Side-chain changes in a minibinder against a DUF6968 family protein

The target, a DUF6968 family protein from Alphaproteobacteria, possibly one domain of it: MTVDNPVLEWALARVDASGGRDVFHVRVGSPRYRETPFPAWRCEFMIEGHFERETTVVGATAGQALGLALKVVRSILRDIAAESTLVEAVTGQPLNEDTLADAIH

The starting binder, 63 residues long: MREYKTLEELFIERFGIPPERARRYAENYKETGGLVNLVQFLVAEGVDFDEAVKEVSRFLRSQ

Predicted complex (target, then binder):
Amino acid sequence: MTVDNPVLEWALARVDASGGRDVFHVRVGSPRYRETPFPAWRCEFMIEGHFERETTVVGATAGQALGLALKVVRSILRDIAAESTLVEAVTGQPLNEDTLADAIH
Amino acid sequence: MREYKTLEELFIERFGIPPERARRYAENYKETGGLVNLVQFLVAEGVDFDEAVKEVSRFLRSQ
């Protein structure tokens, strides 16, 4: 696990036409201020099981870094939802355009 | 769907970015490794944010 102290930790699943489930995890870290390599707020995210790269978002403020990270995550989830049925892994609750907008912004 | 072999090919073929700028963006990515930098380059070129995220993330997953 590459994201410490996540502000969002979310188990989701892609459901195929046969009813098979493929679970993946969204993790978004708390924004942290770091002086190196240059002074900036940094927020990491990872979508484990879909995009195996830890991604760092840089911002002038904590809110900007986190906000942009969440915006990118929401965009990726919308792309996944366009190609498969996307549900919360624990409850099976479907995620749709309105749910993604409300849950993540 | 269409798969691209390099970042330059993606930028040129999918988004119509001039080859000189596409090369510069691809070189920046080799130095920084940042998905969000690529998205920001595309948005600066006029590409829709969600479309940029979709195509960049699809490309990086295929590598």

The site combines a target helix running from Leu68 to Glu83, strand residues Thr55 and Val57, and loop residues His50, Phe51 and Arg53. The binder meets it mainly through its fourth helix, with Leu35 of the third resting on the target's Phe51. All structures and verdicts on binding here are computed, and none has been checked by experiment. Each change is made in the binder and compared with the baseline, the best design so far.

With p.Leu60Gln, predicted binding is sharply reduced. Leu60, in the fourth helix, lies against the target's Phe51, and with glutamine the binder cannot be placed reliably. A polar amide is probably a poor substitute for a hydrocarbon beside that ring.

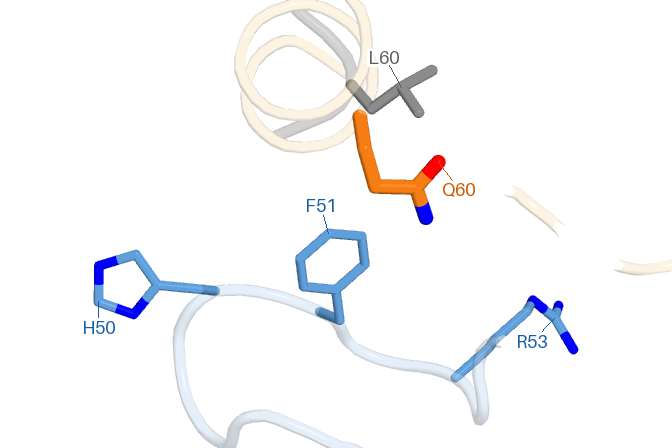
Position 60 in p.Leu60Gln near target His50, Phe51 and Arg53, with the old side chain gray, the new one orange and target residues blue, as in all close-ups. Dashes in these pictures mark polar contacts in a single prediction; the text follows the consensus of the predictions, so the two can differ.

The change p.Phe49Arg is predicted to be very harmful. Phe49, early in the same helix, covers the target's Leu68, Lys71 and Val72. Arginine would bring a positive charge to a largely nonpolar patch beside a lysine, which may be why no dependable complex emerges.

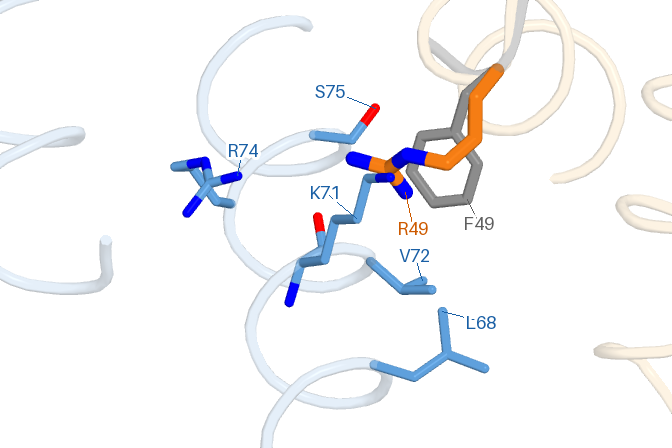
p.Phe49Arg, overlaid on the baseline pose, with target Leu68, Lys71, Val72, Arg74 and Ser75.

Next door, p.Asp50Glu underperforms badly in silico. The binder's Asp50 forms a hydrogen bond with the target's Ser75. Glutamate keeps the charge, yet the pose becomes uncertain, so the carboxylate's reach may matter.

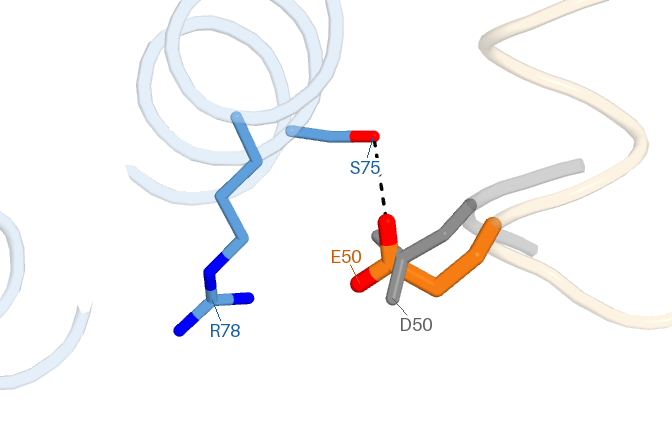
p.Asp50Glu with target Ser75 and Arg78.

Predicted affinity falls steeply with p.Arg61Tyr. Near the binder's C terminus, Arg61 lies along the target's His50 and Phe51 and donates a hydrogen bond to the His50 backbone. The variant has no settled placement, perhaps because a rigid ring cannot follow arginine's path to that backbone.

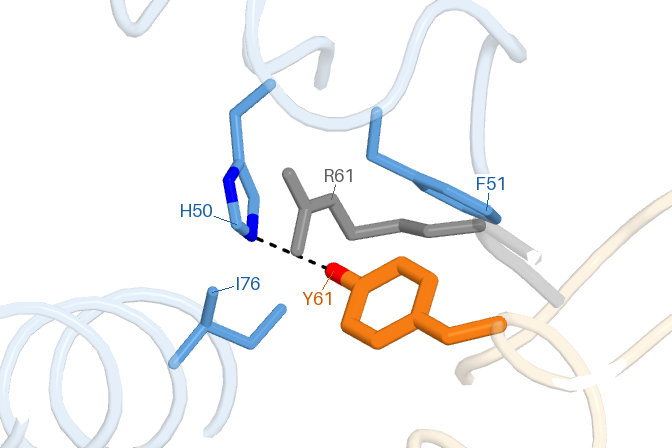
p.Arg61Tyr with target His50, Phe51 and Ile76.

The design with p.Asp50Ser is predicted to bind far more weakly. Serine could in principle hydrogen-bond to the target's Ser75 as aspartate does, but it is shorter and neutral, and the docking is unreliable. Together with glutamate, this suggests that both length and charge count.

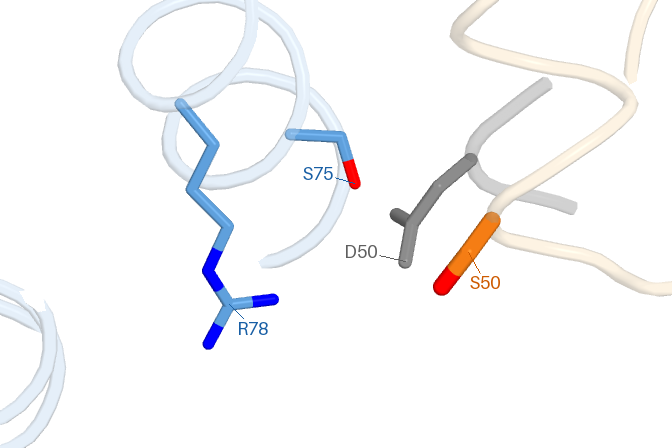
p.Asp50Ser with target Ser75 and Arg78.

For p.Arg61Leu, predicted binding is greatly reduced. Leucine might rest against the target's Phe51, but its side chain cannot donate arginine's hydrogen bond to the His50 backbone. The binder's position is left in doubt.

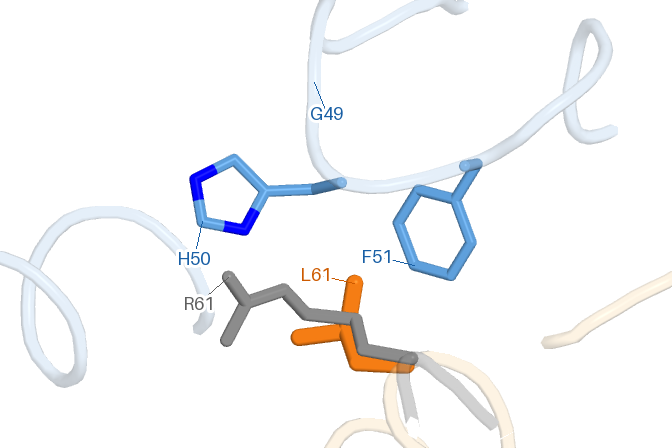
p.Arg61Leu with target Gly49, His50 and Phe51.

The change p.Lys54Met is predicted to weaken binding severely. Lys54, midway along the fourth helix, leans on the target's Asp79. Methionine has similar length but yields no trustworthy pose, which suggests that the positive charge helps near this acid, even without a modelled salt bridge.

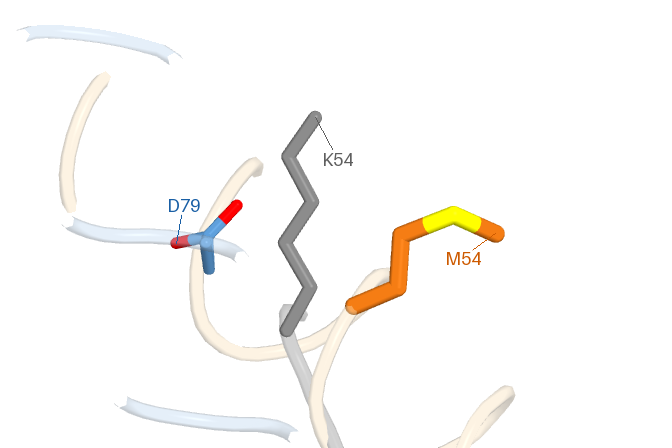
p.Lys54Met with target Asp79.

In silico, p.Phe49Gln underperforms by a wide margin, and the arrangement of the complex is unclear. Glutamine is neutral, so charge alone is unlikely to explain the arginine result. Both changes remove a broad ring from the target's Leu68, Lys71 and Val72, the likelier common cause.

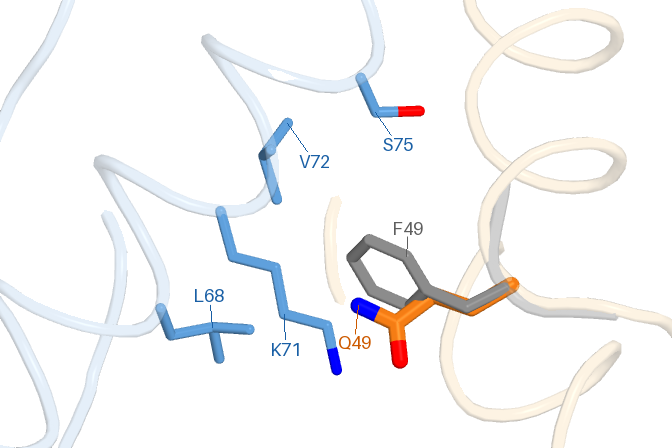
p.Phe49Gln, superposed on the baseline pose, with target Leu68, Lys71, Val72 and Ser75.

With p.Lys54Asn, predicted affinity drops a long way. Asparagine is polar but lacks lysine's reach and charge beside the target's Asp79, and no firm pose results. As with methionine, the missing charge is a plausible reason.

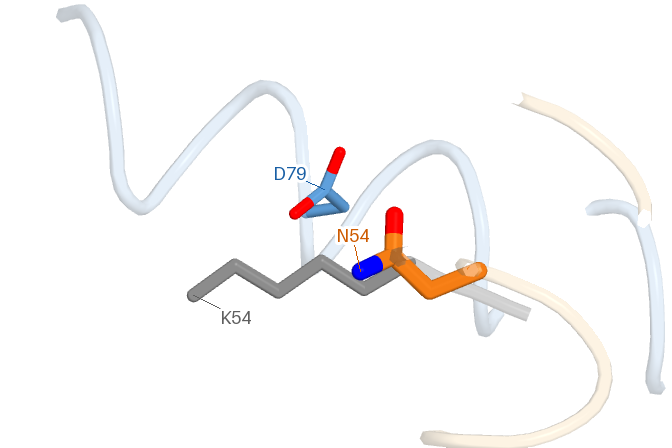
p.Lys54Asn with target Asp79.

The change p.Val53Ala is predicted to do great harm. The binder's Val53 sits against the target's Ser75 and Ile76, in the middle of the helix pairing. Removing its branches probably leaves a gap, and the binder no longer docks convincingly.

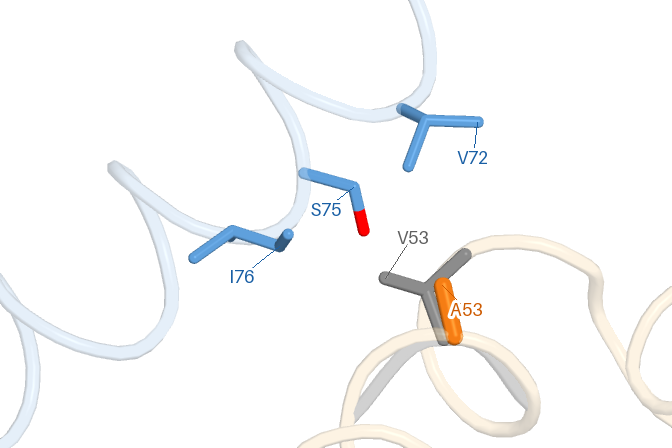
p.Val53Ala, laid onto the baseline pose, with target Val72, Ser75 and Ile76.

Predicted binding is much reduced by p.Arg61Met, with no clear placement. Methionine mimics arginine's flexible stem but not the tip that bonds to the target's His50 backbone. Tyrosine and leucine also lack that guanidinium group, so its loss could explain all three.

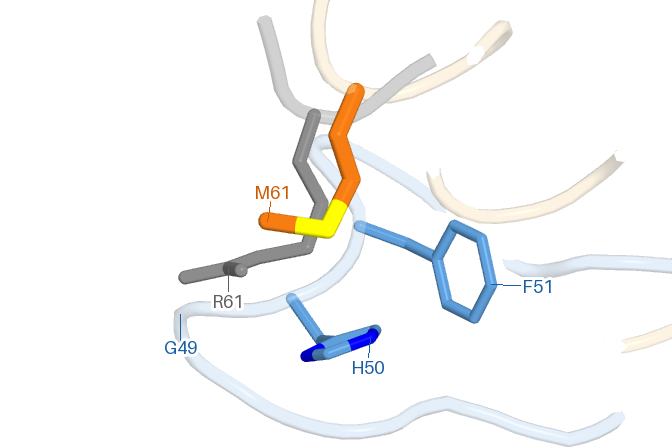
p.Arg61Met with target Gly49, His50 and Phe51.

In the third helix, p.Gln40Leu is predicted to be harmful, though less so than the preceding changes. Gln40 only grazes the target's Leu68. Leucine might seem a natural partner, but the pose becomes uncertain, and so slight a contact does not explain why.

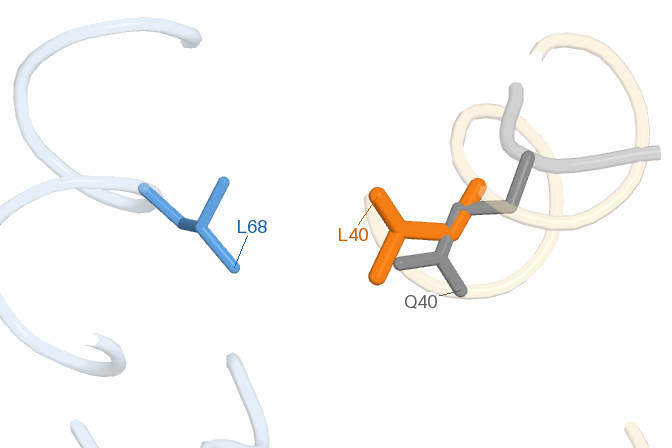
p.Gln40Leu with target Leu68.

In the second helix, p.Tyr29Trp is predicted to be helpful, and it becomes the baseline. Tyr29 just brushes the target's Arg53, and tryptophan makes no consistent contact with the target. The contacts do not account for the gain, which may be indirect.

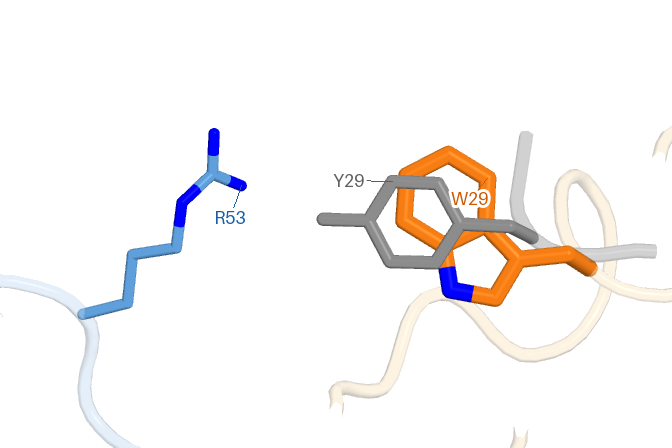
p.Tyr29Trp with target Arg53.

On the Trp29 baseline, p.Val36Ala makes predicted affinity fall sharply. Val36, in the third helix, lightly touches the target's Thr55, Val57, Leu68 and Val72. Alanine leaves the docking unresolved, so valine may fill space between the target's strand and helix that matters more than any single contact suggests.

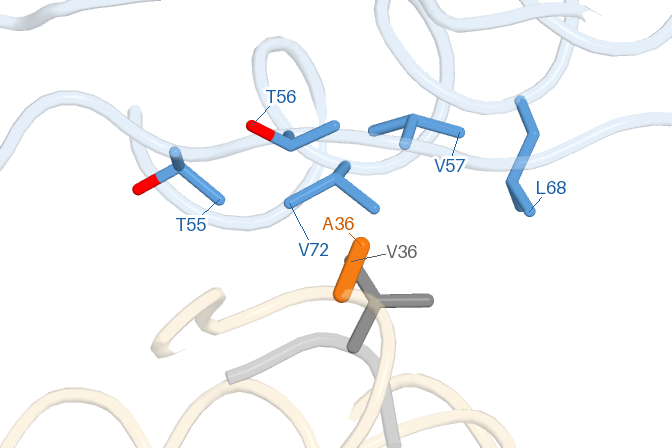
p.Val36Ala with target Thr55, Thr56, Val57, Leu68 and Val72.

The change p.Leu60Pro is predicted to weaken binding drastically. In this baseline, Leu60 rests on the target's Phe51 and Arg53, and its backbone hydrogen-bonds to Arg53. Proline, like glutamine, removes the leucine's nonpolar reach, and it may also distort the helix end. No credible pose remains.

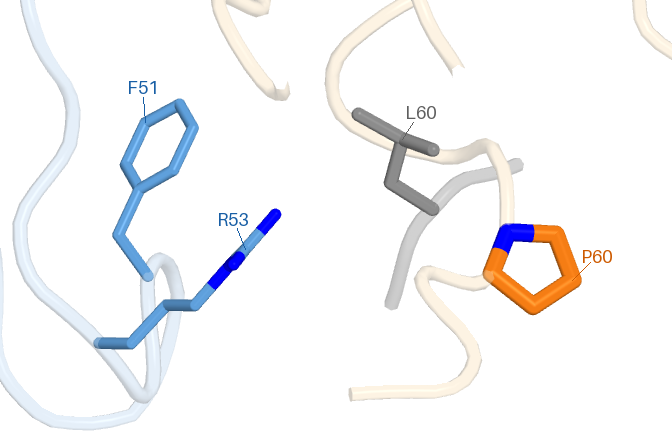
p.Leu60Pro with target Phe51 and Arg53.

The design with p.Ser57Tyr outperforms the baseline in silico and replaces it. Ser57, in the fourth helix, hardly reaches the target's Phe51. Tyrosine nestles against the target's His50, Phe51, Ile76 and Asp79, and hydrogen-bonds to His50 and Asp79. A ring with a polar tip seems well suited to this mixed pocket between loop and helix. Elsewhere, the binder's Val36 now packs against the target's Val57 and its Arg58 gains a salt bridge to Asp79, while its Val53 loses contact with Ile76.

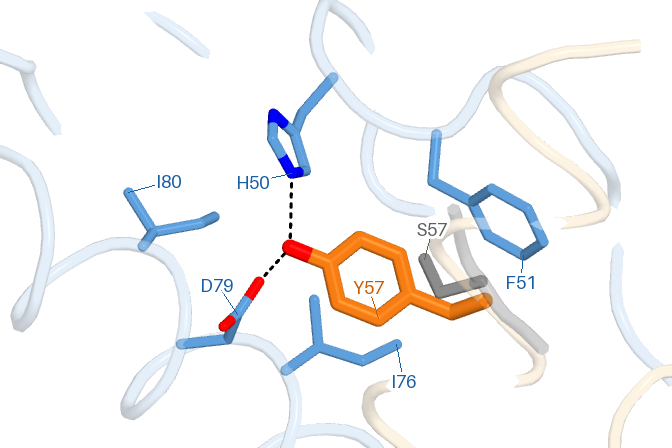
p.Ser57Tyr with target His50, Phe51, Ile76, Asp79 and Ile80.

Added to Trp29 and Tyr57, p.Phe49Trp is predicted to strengthen binding and is carried forward. Tryptophan keeps phenylalanine's contacts with the target's Lys71 and Val72, gives up Leu68 and adds a hydrogen bond to Ser75. The binder's Leu35 also now reaches Val72. Unlike arginine or glutamine, the indole offers a hydrogen-bond donor while preserving an aromatic face, which probably explains the difference.

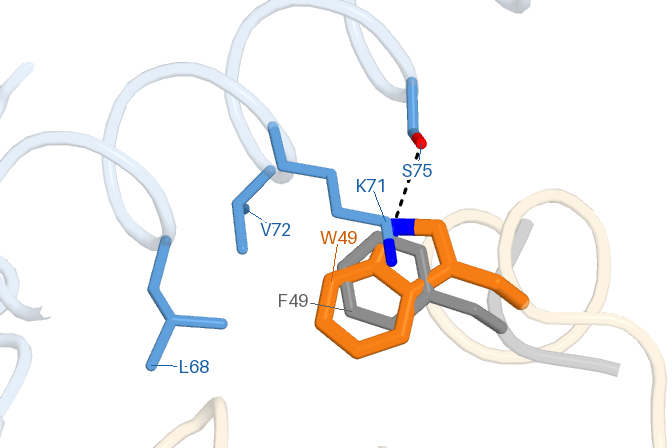
p.Phe49Trp with target Leu68, Lys71, Val72 and Ser75.

Repeated on this baseline, p.Arg61Leu again lowers predicted affinity, though less severely, and is not kept. Arg61 here hydrogen-bonds to both the backbone and side chain of the target's His50 and lies against His50 and Phe51. Leucine retains only the Phe51 contact. The rest of the interface now seems able to hold a pose, and the lost contacts support the idea that arginine's value lies in engaging His50.

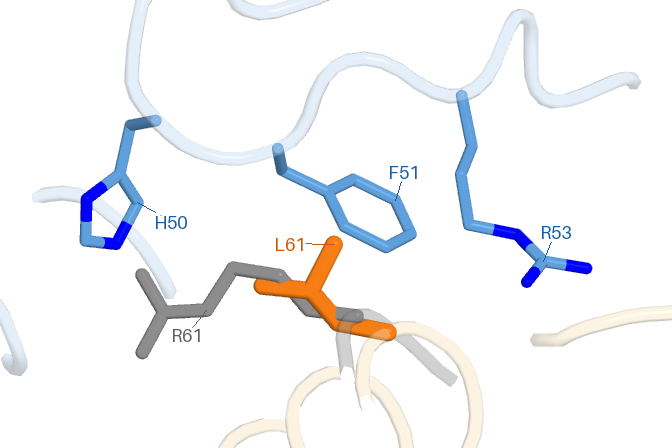
p.Arg61Leu on the later baseline, with target His50, Phe51 and Arg53.

The best design overall is p.Tyr29Trp/p.Phe49Trp/p.Ser57Tyr, with a confidently modelled interface and predicted binding far better than at the start: MREYKTLEELFIERFGIPPERARRYAENWKETGGLVNLVQFLVAEGVDWDEAVKEVYRFLRSQ

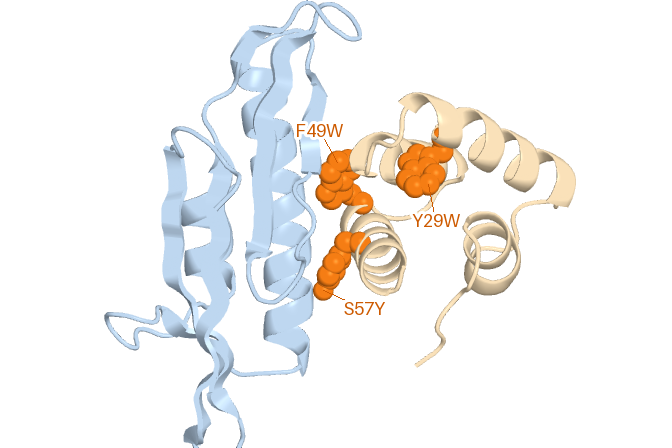
The final complex, with the target pale blue, the binder pale orange and side chains that differ from the start as orange spheres.

Against this target, the predictions favor a binder helix anchored by aromatic side chains that can also hydrogen-bond: Trp49 on the target's Lys71, Val72 and Ser75, and Tyr57 among its His50, Phe51, Ile76 and Asp79. They favor nonpolar bulk around these, with Leu35 on the target's Phe51, Thr55 and Val72, Val36 on its Val57, Val53 on its Ser75, and Leu60 on its Phe51 and Arg53.

The favored charges complement the target. The binder's Asp50 meets Ser75 and forms a salt bridge with Arg78, Lys54 lies by Asp79, Arg58 pairs with Asp79 and Glu83, and Arg61 bonds to His50. Leu35 and Arg58 were never varied, so their roles rest on modelled contacts alone. Trp29 is preferred to tyrosine and Gln40 to leucine, for reasons the contacts leave open.

The predictions argue against replacing the ring at binder position 49 with a flexible polar chain, putting glutamine or proline at 60, shrinking the valines at 36 and 53, swapping Asp50 even for glutamate, or removing the positive charge at 54 or 61.